Designing a nanobody against a bacterial amidase

A protein surface that mixes polar loops with nonpolar side chains poses a double problem: a binder must cover the oily parts while replacing the hydrogen bonds that buried polar groups once made with water. Here the surface belongs to an N-acetylmuramoyl-L-alanine amidase from Bacillota, and the binder is a nanobody. All structures and binding effects described are computed, not measured.

Target sequence: MADRIQDFIPAGRNNRPGTAIQGPNYVTVHDTANSSKGANALSHAKYLKGSAAAALPVSWHFTVDDTRVVQHLPVSEHGWHAGDGNGPGNRGSIGIEICENADGIRSKAEANAAALIAGLLRQLGLPITAVVQHNRWSGKNCPHTFRSRPDGWESFLQQIKALLGDPVEPEPKPEPEPEKPEEEGEPMTEAERQQFDALVKRVTELEAKHSMAVPAWAKTAVVAAVAAGVIDTPEGGSLDFYRLLTVLYRKGLL

Starting nanobody: EVQLVESGGGLVQPGGSLRLSCAASGFTFSDYDMGWFRQAPGQEREFVAAINSDGGGTDYSDSAEGRFTISRDNAKNTVYLQMNSLKPEDTGVYFCARIVLHGNPQEEPVWGQGTQVTVSS

The two are predicted to dock like this:
Amino acid sequence: MADRIQDFIPAGRNNRPGTAIQGPNYVTVHDTANSSKGANALSHAKYLKGSAAAALPVSWHFTVDDTRVVQHLPVSEHGWHAGDGNGPGNRGSIGIEICENADGIRSKAEANAAALIAGLLRQLGLPITAVVQHNRWSGKNCPHTFRSRPDGWESFLQQIKALLGDPVEPEPKPEPEPEKPEEEGEPMTEAERQQFDALVKRVTELEAKHSMAVPAWAKTAVVAAVAAGVIDTPEGGSLDFYRLLTVLYRKGLL
Amino acid sequence: EVQLVESGGGLVQPGGSLRLSCAASGFTFSDYDMGWFRQAPGQEREFVAAINSDGGGTDYSDSAEGRFTISRDNAKNTVYLQMNSLKPEDTGVYFCARIVLHGNPQEEPVWGQGTQVTVSS
């Protein structure tokens, strides 16, 4: 759990307008775009409270690094983070900056940001679709780390969504004892081995969905389809095949 | 060396217009946000307008919104401030600034020398 610190920008400065936020209707995600050593959440709080930032239209609600969440504005006030002037990004969204400092662990910062955002969505009664990129408001390539990673943004949204859902009993992690791979070069590290095992598990799950026994929930539909003569091989279908048969059955087409 | 050179100031009557220019050199202009600030005699420097590095987003002070337009030409390393419907309270020295609107707490703003704008009958 990341430490939560409130360190507000002093009232009456250009970068703390004091005007009530509209809604808020969104949570806007940014990267700090600062990979310097020491550019963590506390360093950004120091910047926002400093004289240079005080003269600028620059402020946001939270900075998140691998150990801390620092809050710079009350969630009841709007900030200057979206580059859309009086638009819905600045006026109607909570601004979250995720640190990229070289001495931090970015994946932990992202996990801490996901936990913060999940809490905000619950507190504010907002759906996952309210979580947007800075890019939404101004077209800036921000948050660049998620935008440059294959499935980076979608994966981050899934991380948040997993924290929001009703407590679904997590599926037990299968713990197969995989055989060690044939070596052509260096032996795998323990971390690489664990990643390989996860991939094998994923492929096995996908293959099982491609050809499966008749599920109990589809049995009535399959029986009806066989009786109607529209299928002749009820076993070994895919998950989607059985779902479609069930839909046809419910519509009375079998 | 980072240099910002403002031009286009002058004397104008109320209701008139001016266009300020700021020629930038000594850095990769397209990597930075830019802003305009002004300072009247006896006052602190105040924010007027800012523009993102790619020109996609702009912010204005309450006094500038609706009357002033910030723009940039990254091919010419130049930022502009179009000032319309000028009022005597717009009088002051206008400074161009290289700024970082977020994400770099160790990088200080760089200021130009300023250009005088006087709005007077």

Residues are numbered sequentially, without an antibody scheme. The nanobody meets the target through its CDR2 and CDR3 loops and part of its framework. Each mutant is built from and compared with the parent, the best design so far.

In CDR2, G56 grazes target S138, while the backbone of V100 in CDR3 hydrogen bonds to target Y47. Is G56L/V100L an improvement? No, it is predicted to be a step backward. The mutant cannot be placed reliably on the target, so contacts offer no explanation.

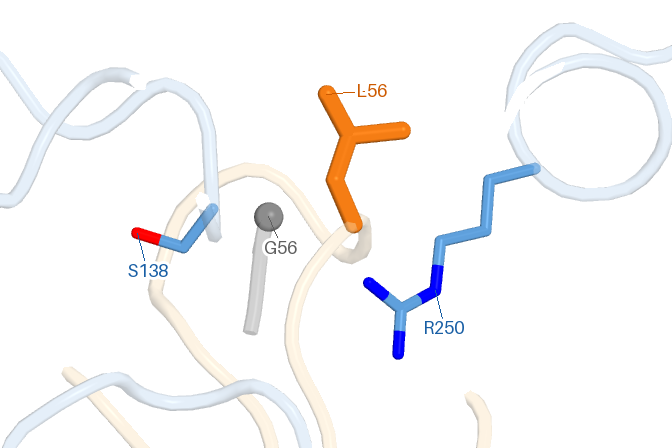
G56L near target S138 and R250, with the old residue gray, the new one orange and target residues blue. Throughout, dashed lines are the polar contacts of just the one model drawn; some don't hold up in repeat predictions, and the text doesn't count them.

In CDR2, N52 brushes target G83 and S138, and T58 forms backbone hydrogen bonds with target G83 and G85. Does N52Y/T58H lose affinity? No, it gains predicted affinity and becomes the parent. Y52 rests on target G83, H58 keeps the bond to that glycine, and binder D54 now meets target K140. Glycine leaves room for a ring to lie against the backbone, which may help, though neither mutation is isolated.

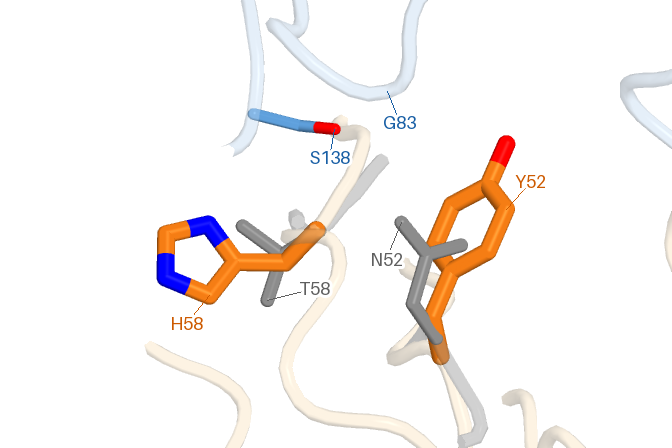
N52Y/T58H with target G83 and S138.

In CDR3, P105 leans on target Y47, and Q106 has no lasting contact. Is P105M/Q106F an upgrade? Yes, it is a predicted upgrade, and both mutations carry forward. M105 reaches target W60 as well as Y47, while F106 settles against target A39, S43, H44 and Y47. A flexible nonpolar chain and a ring probably bury this aromatic patch more fully.

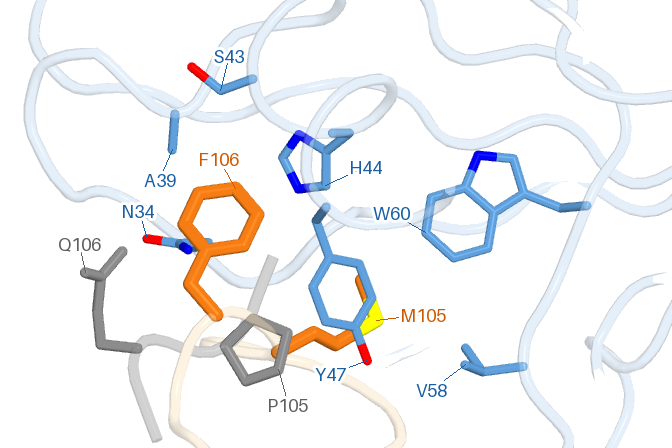
P105M/Q106F with target A39, S43, H44, Y47 and W60.

Binder Y52 covers target G83, and N104 in CDR3 hydrogen bonds to target N34. Does Y52T/N104S bind less well than the parent? Yes, less well in the prediction. T52 makes no stable contact, S104 holds target N34 through a backbone bond, and binder M105 leaves its aromatic partners. Lost packing in either loop could be responsible.

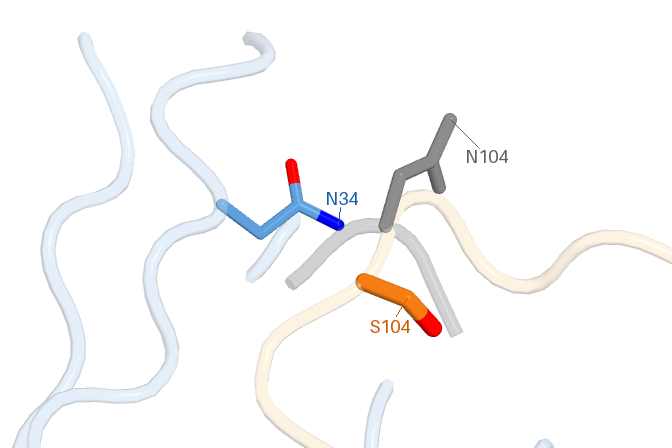
N104S beside target N34.

The backbone of H58 pairs with target G83 and G85, while F106 covers the patch around target Y47. Is H58T/F106Q an improvement? No, it is a computed step backward. T58 keeps only the bond to target G85, and Q106 hydrogen bonds to target N34, which binder N104 releases. That polar contact seems a poor replacement for a packed ring.

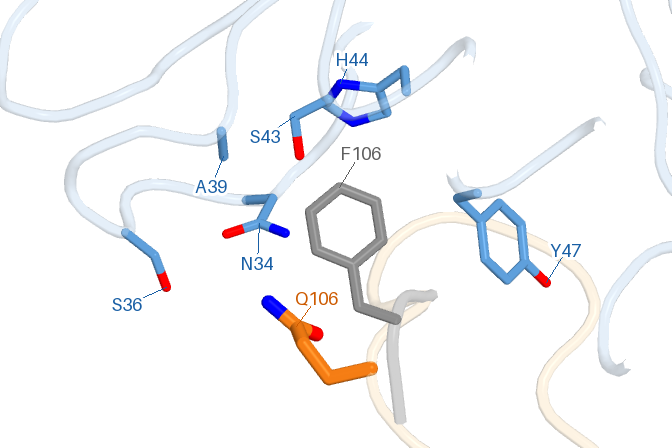
F106Q with target N34, A39, S43, H44 and Y47.

In CDR2, D59 lies against target W80 and G83 and hydrogen bonds to target N90 and the G85 backbone. In CDR3, G103 pairs backbones with target T32. Does D59V/G103Y lose affinity? Yes, the predicted loss is large. V59 touches target P57 and W80 but cannot make aspartate's hydrogen bonds. Y103 meets target H30, T32, V58, W60 and E97, while binder M105 loses its packing. The new contacts apparently cannot repay those lost.

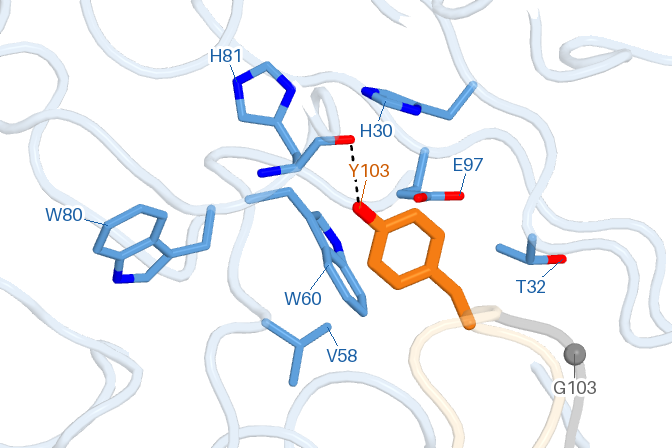
G103Y with target H30, T32, V58, W60 and E97, the parent laid onto the mutant's pose.

Binder N104 bonds to target N34, close to where F106 meets the target helix bearing H44 and Y47. Is N104H/F106K an upgrade? No, it is a predicted downgrade. H104 only skims target A33, K106 finds no regular partner, and M105 loses target W60. Charged lysine probably suits this patch poorly, though H104 may share the blame.

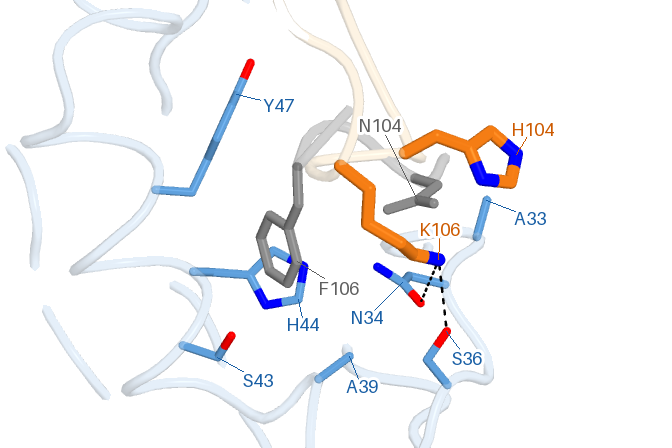
N104H/F106K with target A33, N34, H44 and Y47.

H58 and G103 both make backbone bonds, the former with target G83 and G85, the latter with target T32. Does H58N/G103L bind less well? No, it is predicted to bind about as well, and the parent stays. Both new residues touch the target only lightly. Binder R45, L101 and H102 form new contacts with target N14, V58 and K140, respectively, which may compensate.

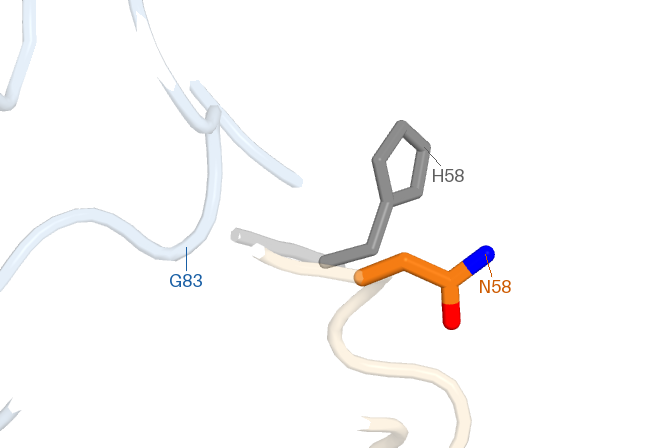
H58N beside target G83.

H58T/F106K alters the backbone partner of target G83 and G85 and the ring against the target helix. Is it an improvement? No, modelled binding takes a step backward. T58 keeps both backbone bonds, but K106 makes no lasting contact, and binder H102 and N104 lose their bonds to target D31 and N34. Position 106 is the likelier cause.

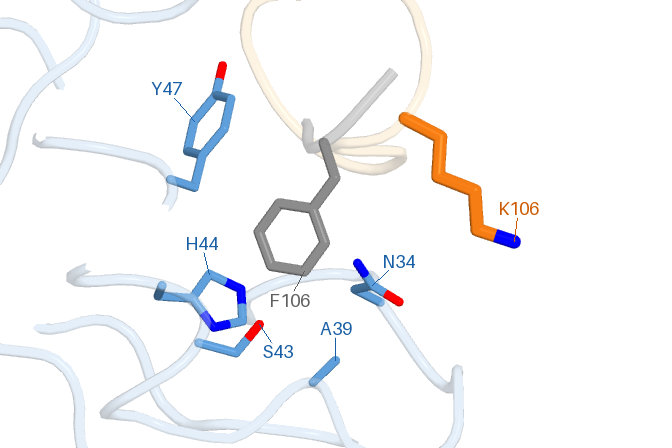
F106K with target A39, S43, H44 and Y47.

F106S alone removes the ring that touches target A39, S43, H44 and Y47. Does this mutant lose affinity? Yes, predicted affinity is lost. Serine has no steady hold on the patch, and the same H102 and N104 bonds disappear. This isolates the value of F106, which may both bury surface and position the rest of CDR3.

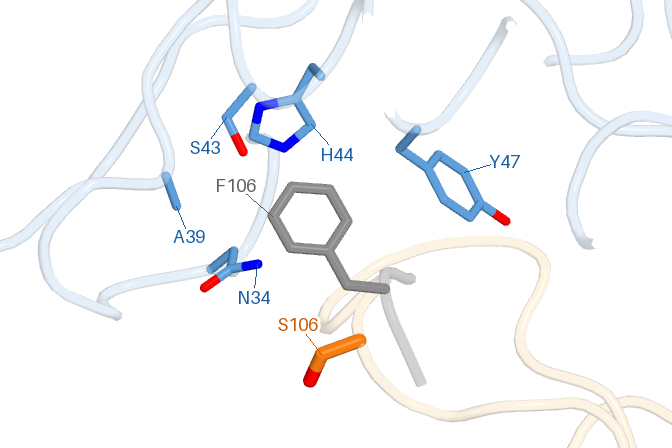
F106S with target N34, A39, S43, H44 and Y47.

H58F/F106Y swaps one ring beside target G83 and G85 and another against the target helix. Is it an upgrade? No, it is a computed downgrade. F58 keeps only the bond to target G83, and Y106 hydrogen bonds to target S43 in place of the earlier packing. Accommodating the hydroxyl may shift the ring, although F58 could also contribute.

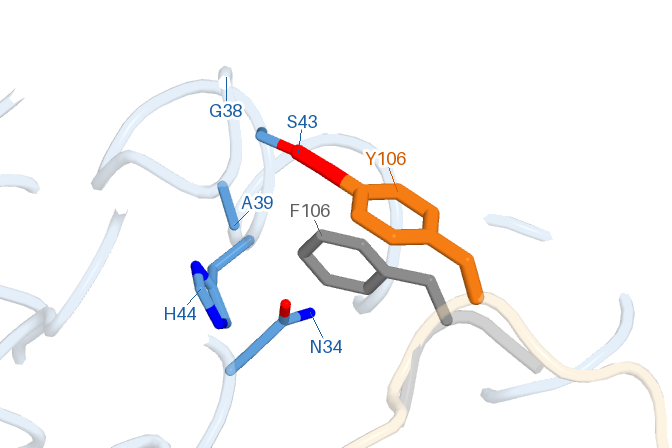
F106Y with target A39, S43 and H44, the parent laid onto the mutant's pose.

In CDR2, D54 lightly touches target K140, while L101 in CDR3 rests on target P57. Does D54L/L101H bind less well? Yes, it is predicted to bind far less well. No dependable pose emerges to show why. Removing an acid near lysine and putting a polar ring against proline are both plausible costs.

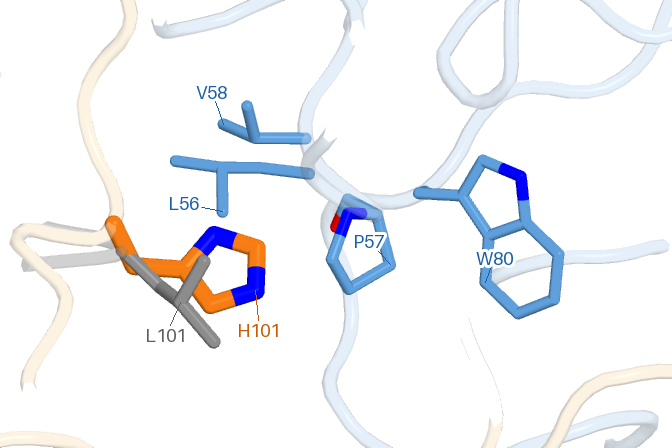
L101H with target L56, P57, V58 and W80, the mutant laid onto the parent's pose.

Binder Y52 lies on target G83, and D59 hydrogen bonds to target G85 and N90. Is Y52R/D59T an improvement? No, it is a large predicted step backward. R52 bonds to target S138, and T59 touches target W80 and G85 without the old hydrogen bonds. Both mutants lacking D59 fare badly, suggesting that its bonds matter, though each carries another mutation.

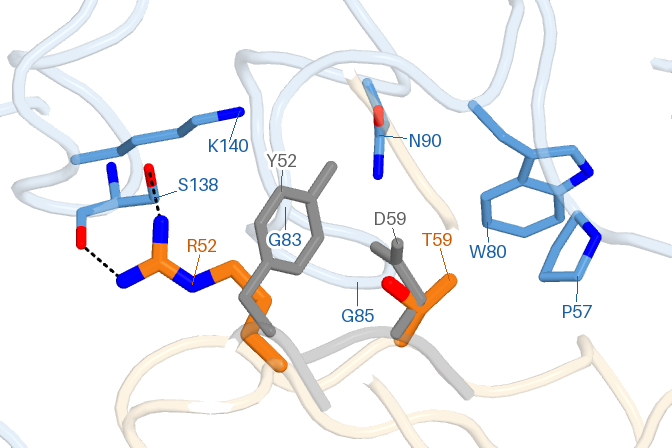
Y52R/D59T with target W80, G83, G85, N90 and S138.

F106 sits against the target helix, and E108, further along CDR3, just reaches target A52. Does F106Y/E108R lose affinity? Yes, predicted affinity falls sharply. Y106 again trades packing for a bond to target S43, while R108 grazes target S51. The charge reversal may add a penalty, but the contacts do not explain the size of the drop.

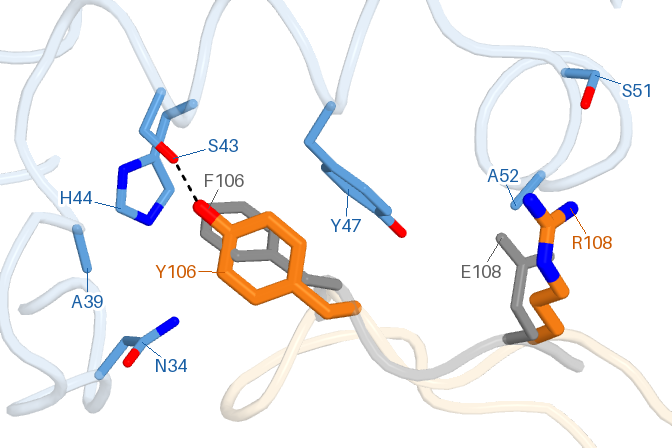
F106Y/E108R with target S43, H44, Y47, S51 and A52.

Y52F/F106W keeps aromatic side chains where the parent meets target G83 and the helical patch. Is it an upgrade? No, it is a modelled downgrade. F52 still covers target G83. W106 touches target S43, H44 and Y47 but misses A39, and binder N104 loses its bond to target N34. The larger ring probably fits less neatly.

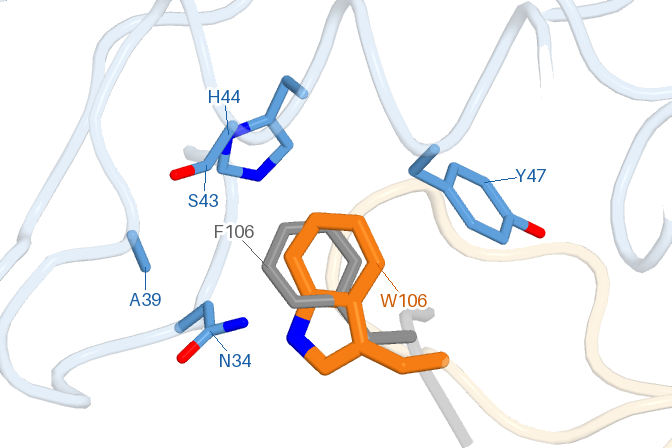
F106W with target N34, A39, S43, H44 and Y47.

Y52 contacts target G83, and M105 lies against target Y47 and W60. Does Y52S/M105L bind less well? No, about as well by prediction, so the parent is kept. S52 has no persistent contact, while L105 retains both aromatic partners. Leucine seems an adequate stand-in for methionine, and either tyrosine adds little or leucine offsets its loss.

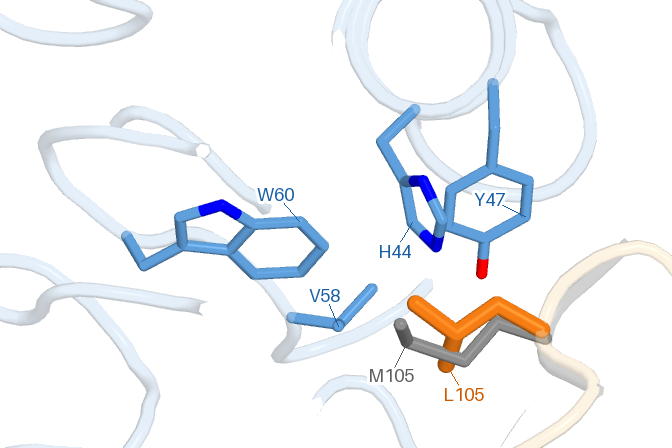
M105L with target H44, Y47, V58 and W60.

Y52W alone enlarges the ring resting on target G83. Is it an improvement? Yes, it is a large predicted improvement and becomes the parent. W52 spans target G83, H134 and K140. Binder D54 gains a salt bridge to target K140, and H102 a hydrogen bond to target E97. The broad indole probably fills space that tyrosine leaves open and may steady the lysine beside D54.

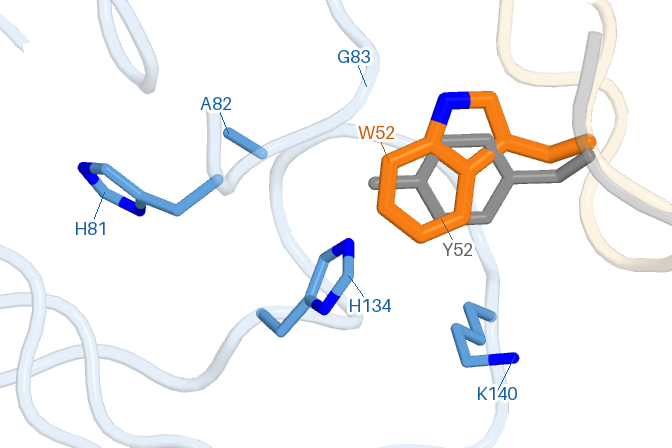
Y52W with target G83, H134 and K140.

The best design overall is N52W/T58H/P105M/Q106F, which has a confidently modelled interface and is predicted to bind far better than the starting nanobody.

Final sequence: EVQLVESGGGLVQPGGSLRLSCAASGFTFSDYDMGWFRQAPGQEREFVAAIWSDGGGHDYSDSAEGRFTISRDNAKNTVYLQMNSLKPEDTGVYFCARIVLHGNMFEEPVWGQGTQVTVSS

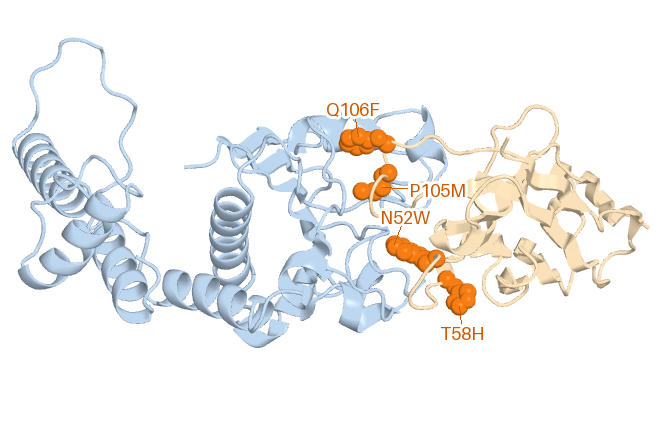
The final complex, with the target pale blue, the binder pale orange and side chains that differ from the start as orange spheres.

The predictions favor a well-fitted ring in each contacting loop: tryptophan at binder position 52, against target G83, H134 and K140, and phenylalanine at 106, against target A39, S43, H44 and Y47. Single mutations support both. Position 105 appears to want a nonpolar chain, methionine or perhaps leucine, against target Y47 and W60. Position 58 works through its backbone, and its side-chain preference is less certain.

The favored design also keeps D59 bonded to target G85 and N90, D54 and D62 paired with target K140 and R91, and H102 through N104 bonded to target D31, T32, N34 and E97. Nonpolar F37, F47, I99 and L101 cover target L56 and P57. The predictions argue against small, polar, charged or larger residues at 106 and, on evidence from paired mutations only, against replacing D54, D59 or L101 or reversing the charge of E108.